Engineer: The target is the death effector domain of CASP8 and FADD-like apoptosis regulator from Pongo abelii: DYRVLMAEIGEDLDKSDVSSLIFLMKDYMGRGKISKEKSFLDLVVELEKLNLVAPDQLDLLEKCLKNIHRIDLKTKIQK

The starting binder is an antibody Fv, numbered sequentially along each chain: VH: QVQLVQSGAEVKKPGASVKVSCKASGYGFDKYSIEWVRQAPRQGLEWMGEIFPLIDFTRLNQKFKDRVTMTRDTSTSTVYMELSSLRSEDTAVYYCARRDYRIGLDYWGQGTLVTVSS VL: DIVMTQTPLSLSVTPGQPASISCRSSQSVVNGFGVNDLYWYLHKPGQPPQLLIYEASNRASGVPDRFSGSGSGTDFTLKISRVEAEDVGVYYCMQTKRLPYTFGGGTKVEIK

Here is the predicted structure of the unmutated complex.
């Protein structure tokens, strides 16, 4: 289930991981909008609003998780 | 001052490959994705795919998945689209365009005519 | 794929008169946040396409207010309140709700 998977990933990510994900994606989400600390689930919601993430389109998230060296979570998504 | 400048027109034979370049200037190259759109003669616009330069990530139209490769060179602020196994129906003008994910394709290259003929 | 259907295929318009272009999608292009992922582009002769309208109804920067977009879900309209010579070209709608992104077939606008 997509929502359960996102919640599980969010629980497994630490603050540094989330900051790194936001850093990778912030400019694509809107210039100057992301200025405060957000949860992983908040990031997912913003990406969904822009159609960058969807239940049937998780490839961007996989790439981002790989880039911050969370291969374990990338593999979890691929299932 | 945002500008996307594409490489020049090409004539190719069926079965060959073509690589079109798109050089970006006037903005932070890593801050936007670049999309590729083509238009065959007397046809409408067709989306081919997009590349996110910062993370070297692409999304491709399944129609072209096995024949198209998109790459970038950050040092020259340039993206490339390579289409292989060319057919006559690939004759088209190929455009690159900058994608703002809220606003849309706000800046476009001038287009590159690729002609595939025997 | 979401199929985008535009009507009419062409319009011949007297300068200063209104024009209206329809775009219908085979599936809803409203995302889960109520935003219409629908755009309008103008492809003028000898130029690359240019963005006119984003999110169905918002004019892009520099676009004259004689252009307006409306609609929701599957039915969208672009209106030009007073057509000018510089408005000649082919108008395309585009959805970005689902991959692959798709364009309508285009509507050619001519002055006559």
């Amino acid at each position: 289930d997509y929502r359960v998977l996102m919640a599980e990933i969010g629980e497994d990510l630490d603050k540094s991981d989330v900051s790194s994900l936001i850093f990778l994606m912030k400019d694509y989400m809107g210039r100057g909008k992301i200025s405060k600390e957000k949860s992983f689930l908040d990031l997912v919601v913003e990406l969904e609003k822009l159609n960058l993430v969807a239940p049937d389109q998780l490839d961007l998230l996989e790439k981002c998780l790989k880039n911050i060296h969370r291969i374990d979570l990338k593999t979890k998504i691929q299932k | 001052q945002v500008q996307l400048v594409q490489s020049g027109a090409e004539v190719k034979k069926p079965g060959a490959s073509v690589k079109v370049s798109c050089k970006a200037s006037g903005y932070g190259f890593d801050k936007y994705s670049i999309e590729w759109v083509r238009q065959a003669p007397r046809q409408g616009l067709e989306w081919m795919g997009e590349i996110f330069p910062l993370i070297d990530f692409t999304r491709l139209n399944q129609k072209f998945k096995d024949r198209v490769t998109m790459t970038r060179d950050t040092s020259t602020s340039t993206v490339y689209m390579e289409l292989s196994s060319l057919r006559s129906e690939d004759t088209a003008v190929y455009y690159c365009a900058r994608r703002d994910y809220r606003i849309g394709l706000d800046y476009w290259g001038q287009g590159t005519l690729v002609t595939v003929s025997s | 794929d979401i199929v985008m259907t535009q009507t009419p295929l062409s319009l011949s318009v007297t300068p200063g008169q209104p024009a209206s272009i329809s775009c219908r999608s085979s599936q809803s292009v409203v995302n889960g946040f109520g935003v219409n992922d629908l755009y309008w582009y103008l492809h003028k002769p000898g130029q690359p396409p240019q963005l006119l309208i984003y999110e169905a109804s918002n004019r892009a920067s520099g676009v004259p207010d004689r252009f307006s977009g409306s609609g929701s879900g599957t039915d969208f309209t672009l209106k030009i309140s007073r057509v000018e010579a510089e408005d000649v070209g082919v108008y395309y709608c585009m959805q970005t709700k689902r991959l692959p992104y798709t364009f309508g077939g285009g509507t050619k606008v001519e002055i006559k």

Where does it sit?

Analyst: On a mostly helical surface. The heavy chain meets target Leu24, Tyr28, Leu52 and Leu60, while the light chain faces a more polar stretch around target Glu48, Lys49 and Asn51. All structures and binding changes here are computed rather than measured.

Engineer: Is light F33E favourable or unfavourable for binding?

Analyst: Favourable, by prediction. In CDR-L1, light Phe33 rests against target Val45, Glu48 and Lys49. Glutamate stays against Lys49 and forms a salt bridge with target Lys33, while heavy Tyr101 reaches target Met29. The nearby lysines plausibly reward a negative charge enough to offset repulsion from target Glu46. This becomes the parent sequence.

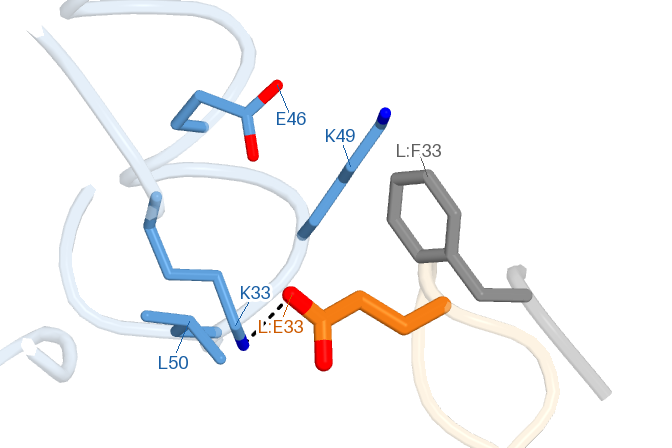
Light F33E, with the old side chain gray, the new one orange, and target Lys33, Glu46, Lys49 and Leu50 blue. Each close-up shows one of several predicted models, with close polar atoms joined by dashes; the description keeps to bonds found in a majority of the models.

Engineer: Would the binder bind better or worse after light G32Y?

Analyst: Neither; predicted binding is similar. Light Gly32 makes a backbone hydrogen bond to target Lys49. Tyrosine instead lies against target Tyr2, Arg3, Glu48 and Pro55, hydrogen bonding to Arg3. However, heavy Asp30 and Leu54 lose their backbone bonds to target Tyr28, so gains and losses may cancel. The parent sequence stays.

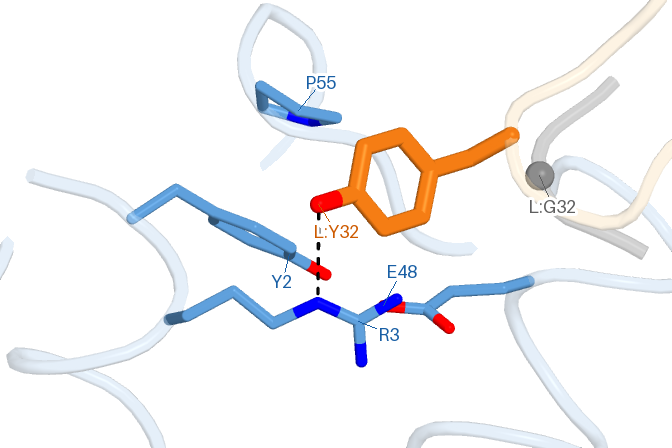
Light G32Y beside target Tyr2, Arg3, Glu48 and Pro55.

Engineer: Does light L99V bring stronger binding than the parent sequence has?

Analyst: Yes, stronger binding is predicted. Leucine and valine both only graze target Gln57 from CDR-L3, so direct contact explains little. The benefit may come through heavy Arg59, which shifts its hydrogen bond from the backbone of target Asn51 to that of Leu52 and gains a salt bridge with target Asp59. The edit is kept.

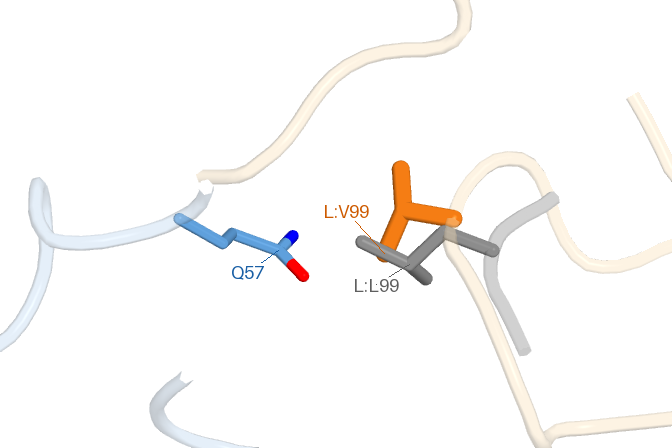
Light L99V beside target Gln57.

Engineer: What is your best estimate for heavy Y101W: does it strengthen, weaken or preserve binding?

Analyst: Preserves it, by this estimate. In CDR-H3, heavy Tyr101 touches target Met29 and Gly30. The larger tryptophan also reaches target Tyr28 and Lys33, but the added surface brings no evident benefit. Tyrosine stays.

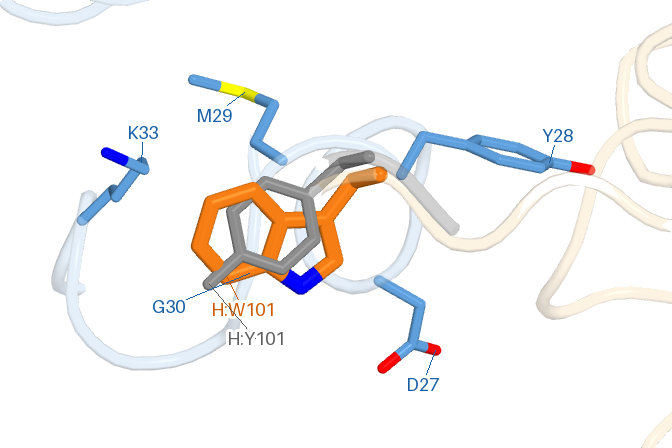
Heavy Y101W beside target Tyr28, Met29, Gly30 and Lys33.

Engineer: Is heavy D56S with light K97Q favourable or unfavourable?

Analyst: Strongly unfavourable, as modelled. In the parent sequence, the backbone of heavy Asp56 hydrogen bonds to target Lys63, and light Lys97 leans on target Asn51. Both edits remove a charge, but this design cannot be placed reliably on the target, so there are no new contacts to explain the loss. Neither edit is kept.

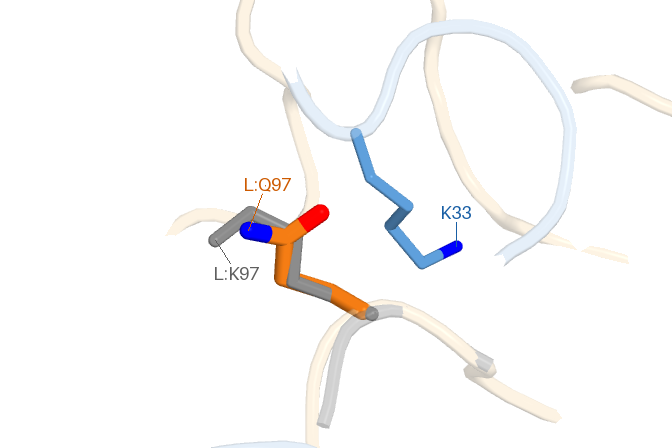
Light K97Q shown with target Lys33.

Engineer: Would binding be better or worse after heavy Y101H with light R98V?

Analyst: Neither; it is expected to be similar. The histidine contacts target Tyr28 instead of Met29 and Gly30, and the valine gives up the salt bridge from light Arg98 to target Asp56. Heavy Arg59 also loses its bridge, while heavy Asp56 gains one with target Lys63. These exchanges may balance out, and the parent sequence stands.

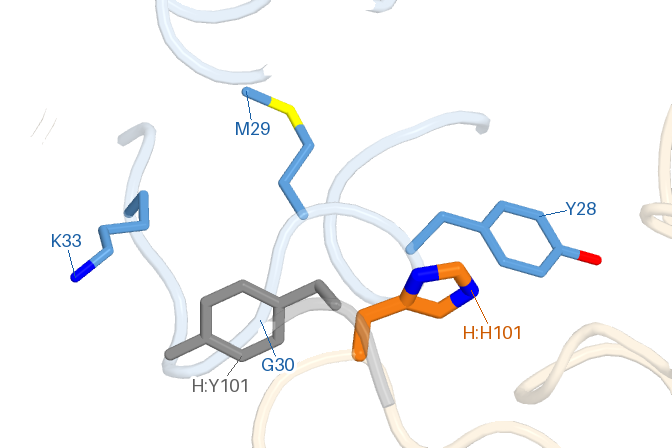
Heavy Y101H beside target Tyr28, Met29, Gly30 and Lys33.

Engineer: Does heavy L54K with light G32V/K97R give stronger binding?

Analyst: Yes, computed binding is stronger. In CDR-H2, heavy Lys54 keeps leucine's contacts with target Leu24 and Tyr28, and also lies against target Phe23 and hydrogen bonds to its backbone. Lysine's long hydrocarbon stem and charged tip can serve both roles.

Light Val32 trades glycine's backbone bond for packing against target Glu48 and Lys49. Light Arg97 hydrogen bonds to target Asn51, which lysine only touches, and the backbone of light Thr96 bonds there too. The salt bridges from heavy Arg59 and light Glu33 to target Asp59 and Lys33 disappear. All three edits carry forward, with no way to credit just one.

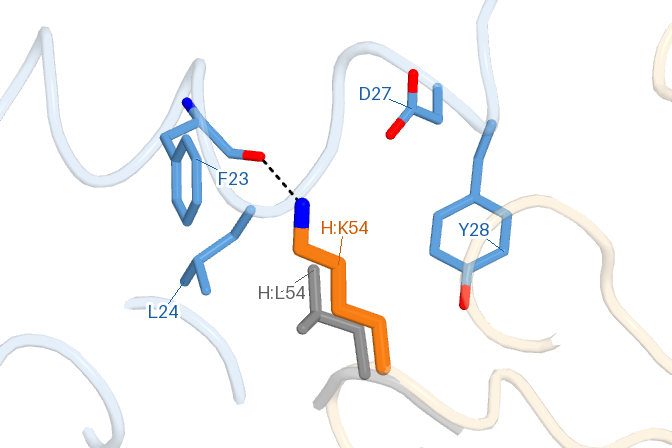
Heavy L54K beside target Phe23, Leu24, Asp27 and Tyr28.

Engineer: Does heavy K54I/I55E with light D37K strengthen, weaken or preserve binding?

Analyst: Weakens it greatly, by this estimate, and the antibody sits differently. Heavy Ile54 loses lysine's hold on target Phe23, Leu24 and Tyr28, and light Lys37 loses aspartate's hydrogen bond to target Asn51. Heavy Glu55 stays against target Leu24 and adds a bond to Asn67. Disturbing both chains' footholds probably outweighs that gain. The design is dropped.

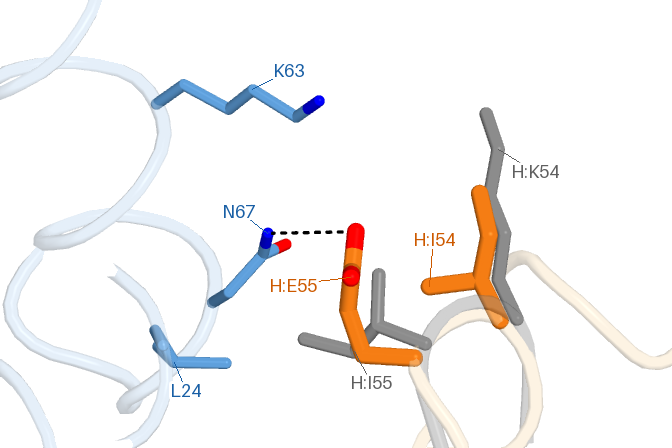
Heavy K54I/I55E shown with target Leu24, Lys63 and Asn67.

Engineer: Is heavy S33A/F52L favourable or unfavourable?

Analyst: Favourable, in the prediction. Heavy position 33, in CDR-H1, only brushes target Tyr28 either way. Heavy Leu52 keeps phenylalanine's contact with target Tyr28 but no longer reaches target Leu52. Meanwhile, heavy Tyr101 moves from target Met29 and Gly30 onto target Tyr28, Leu50 and Leu52. The smaller side chains may make room for its ring on that hydrophobic patch. Both join the parent sequence.

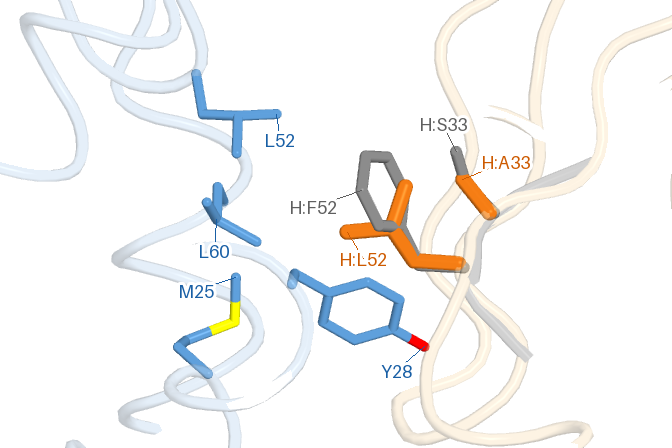
Heavy S33A/F52L beside target Met25, Tyr28, Leu52 and Leu60.

Engineer: Would it bind better or worse after heavy A33S/I55V?

Analyst: Worse, as modelled. The restored serine, like alanine, hardly meets target Tyr28. Valine keeps isoleucine's contact with target Leu24, but neighbouring heavy Lys54 loses its own. Looser packing there is a possible cause, though the two edits cannot be separated. Neither is kept.

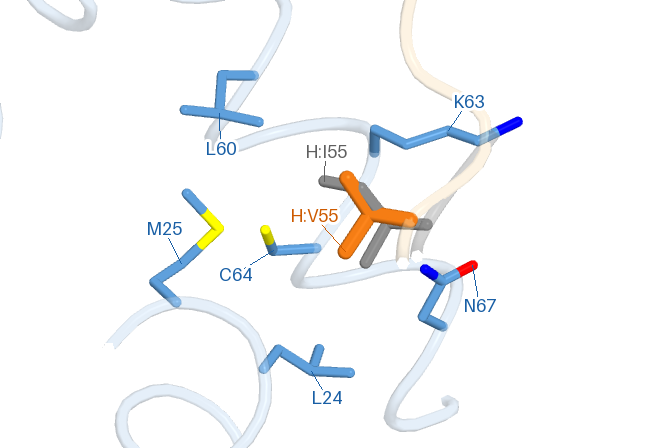
Heavy I55V beside target Leu24, Met25, Leu60 and Lys63.

Engineer: Does heavy K54Q/F57M bring stronger binding?

Analyst: No, predicted binding weakens. Glutamine retains lysine's contacts with target Tyr28 but lets go of Phe23 and Leu24. Methionine meets target Asp59, Leu60 and Lys63, as phenylalanine does. Either glutamine's shorter reach or the swap of a rigid ring for a flexible chain could be responsible. The parent sequence stays.

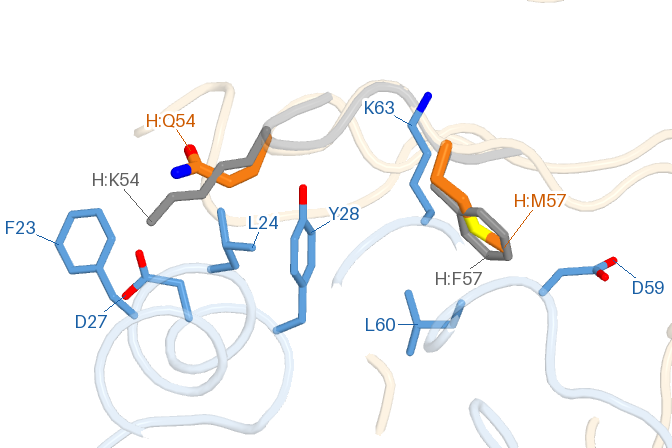
Heavy K54Q/F57M beside target Phe23, Leu24, Tyr28, Asp59, Leu60 and Lys63.

Engineer: What is your estimate for light T96L/R97Q?

Analyst: It is expected to weaken binding. Light Leu96 loses the backbone hydrogen bond that threonine makes to target Asn51, although light Gln97 still bonds to that residue. Heavy Arg59 also moves its bond from target Asn51 to Leu52. A thinner network around Asn51 may be the cost, and the edits are set aside.

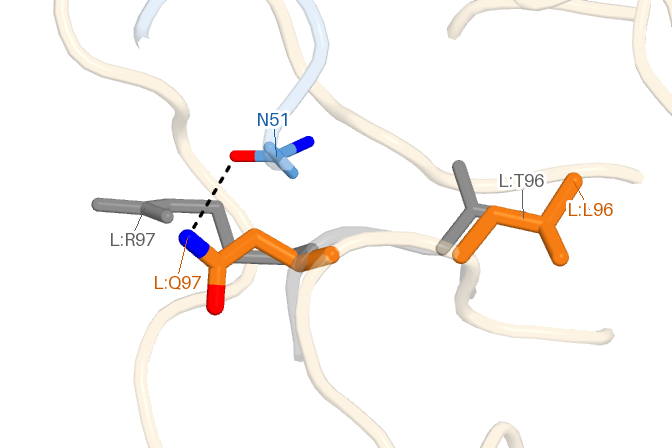
Light T96L/R97Q beside target Asn51.

Engineer: Is heavy I55T/Y101W favourable or unfavourable?

Analyst: Very unfavourable, by prediction. In the parent sequence, heavy Ile55 covers target Leu24, and heavy Tyr101 covers target Tyr28, Leu50 and Leu52. The new design has no trustworthy placement to compare. Threonine may be too small and polar, but tryptophan is not cleared, since its neutral result comes from a parent sequence in which the tyrosine sits differently. Both are dropped.

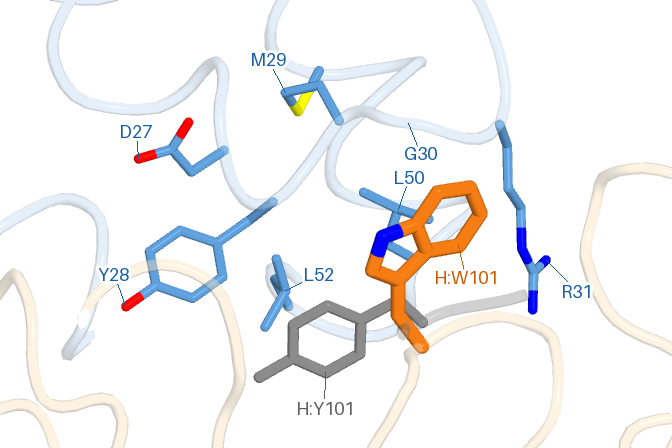
Heavy Y101W shown with target Tyr28, Met29, Leu50 and Leu52.

Engineer: Would binding be better or worse after heavy K54I with light V32E?

Analyst: Much worse, as computed. Isoleucine still meets target Leu24 and Tyr28 but lacks lysine's packing and hydrogen bond at Phe23. Light Glu32 gives up valine's fit against target Glu48 and Lys49 and only skims Glu48, perhaps because the two acids repel. Either edit could account for the loss, and neither is kept.

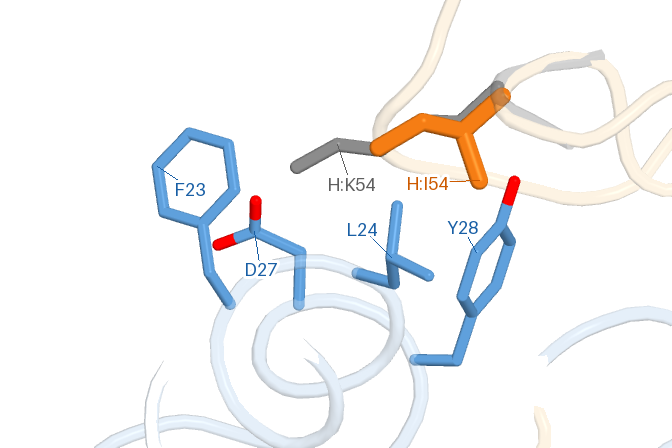
Heavy K54I beside target Phe23, Leu24, Asp27 and Tyr28.

Engineer: Which design is best overall?

Analyst: The one with heavy S33A/F52L/L54K and light G32V/F33E/K97R/L99V. Its interface is modelled with confidence, and it is predicted to bind far better than the start: VH: QVQLVQSGAEVKKPGASVKVSCKASGYGFDKYAIEWVRQAPRQGLEWMGEILPKIDFTRLNQKFKDRVTMTRDTSTSTVYMELSSLRSEDTAVYYCARRDYRIGLDYWGQGTLVTVSS VL: DIVMTQTPLSLSVTPGQPASISCRSSQSVVNVEGVNDLYWYLHKPGQPPQLLIYEASNRASGVPDRFSGSGSGTDFTLKISRVEAEDVGVYYCMQTRRVPYTFGGGTKVEIK

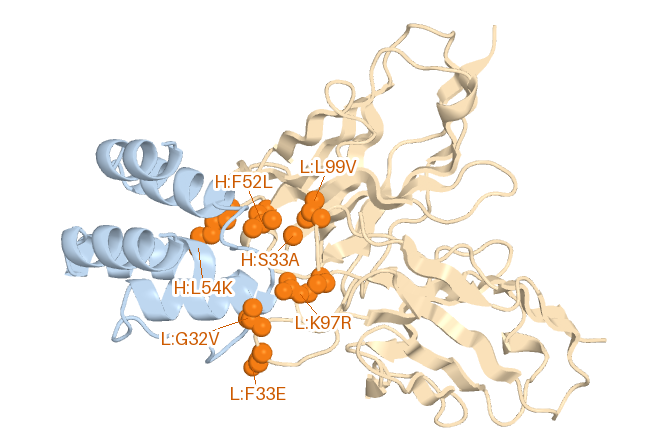
The final complex, with the target pale blue, the binder pale orange and side chains that differ from the start as orange spheres.

Engineer: What does this target want from a binder?

Analyst: The predictions favour hydrophobic cover around target Leu24 and Tyr28, supplied by heavy Leu52, Pro53, Ile55 and Tyr101, with heavy Phe57 against target Leu60. Heavy position 54 seems to suit a long side chain that can donate a hydrogen bond to the backbone of target Phe23.

On the light chain, they favour valine at 99, an acid at 33, which ends up paired with target Lys49, and Val32 beside it. Light Asp37, Arg97 and the Thr96 backbone hold target Asn51 with hydrogen bonds.

Extra aromatic bulk alone at light 32 or heavy 101 brings no predicted gain. Designs that replace heavy Lys54 or Ile55, or light Asp37 or Thr96, fare worse, so those edits are best avoided, though each appears only alongside others.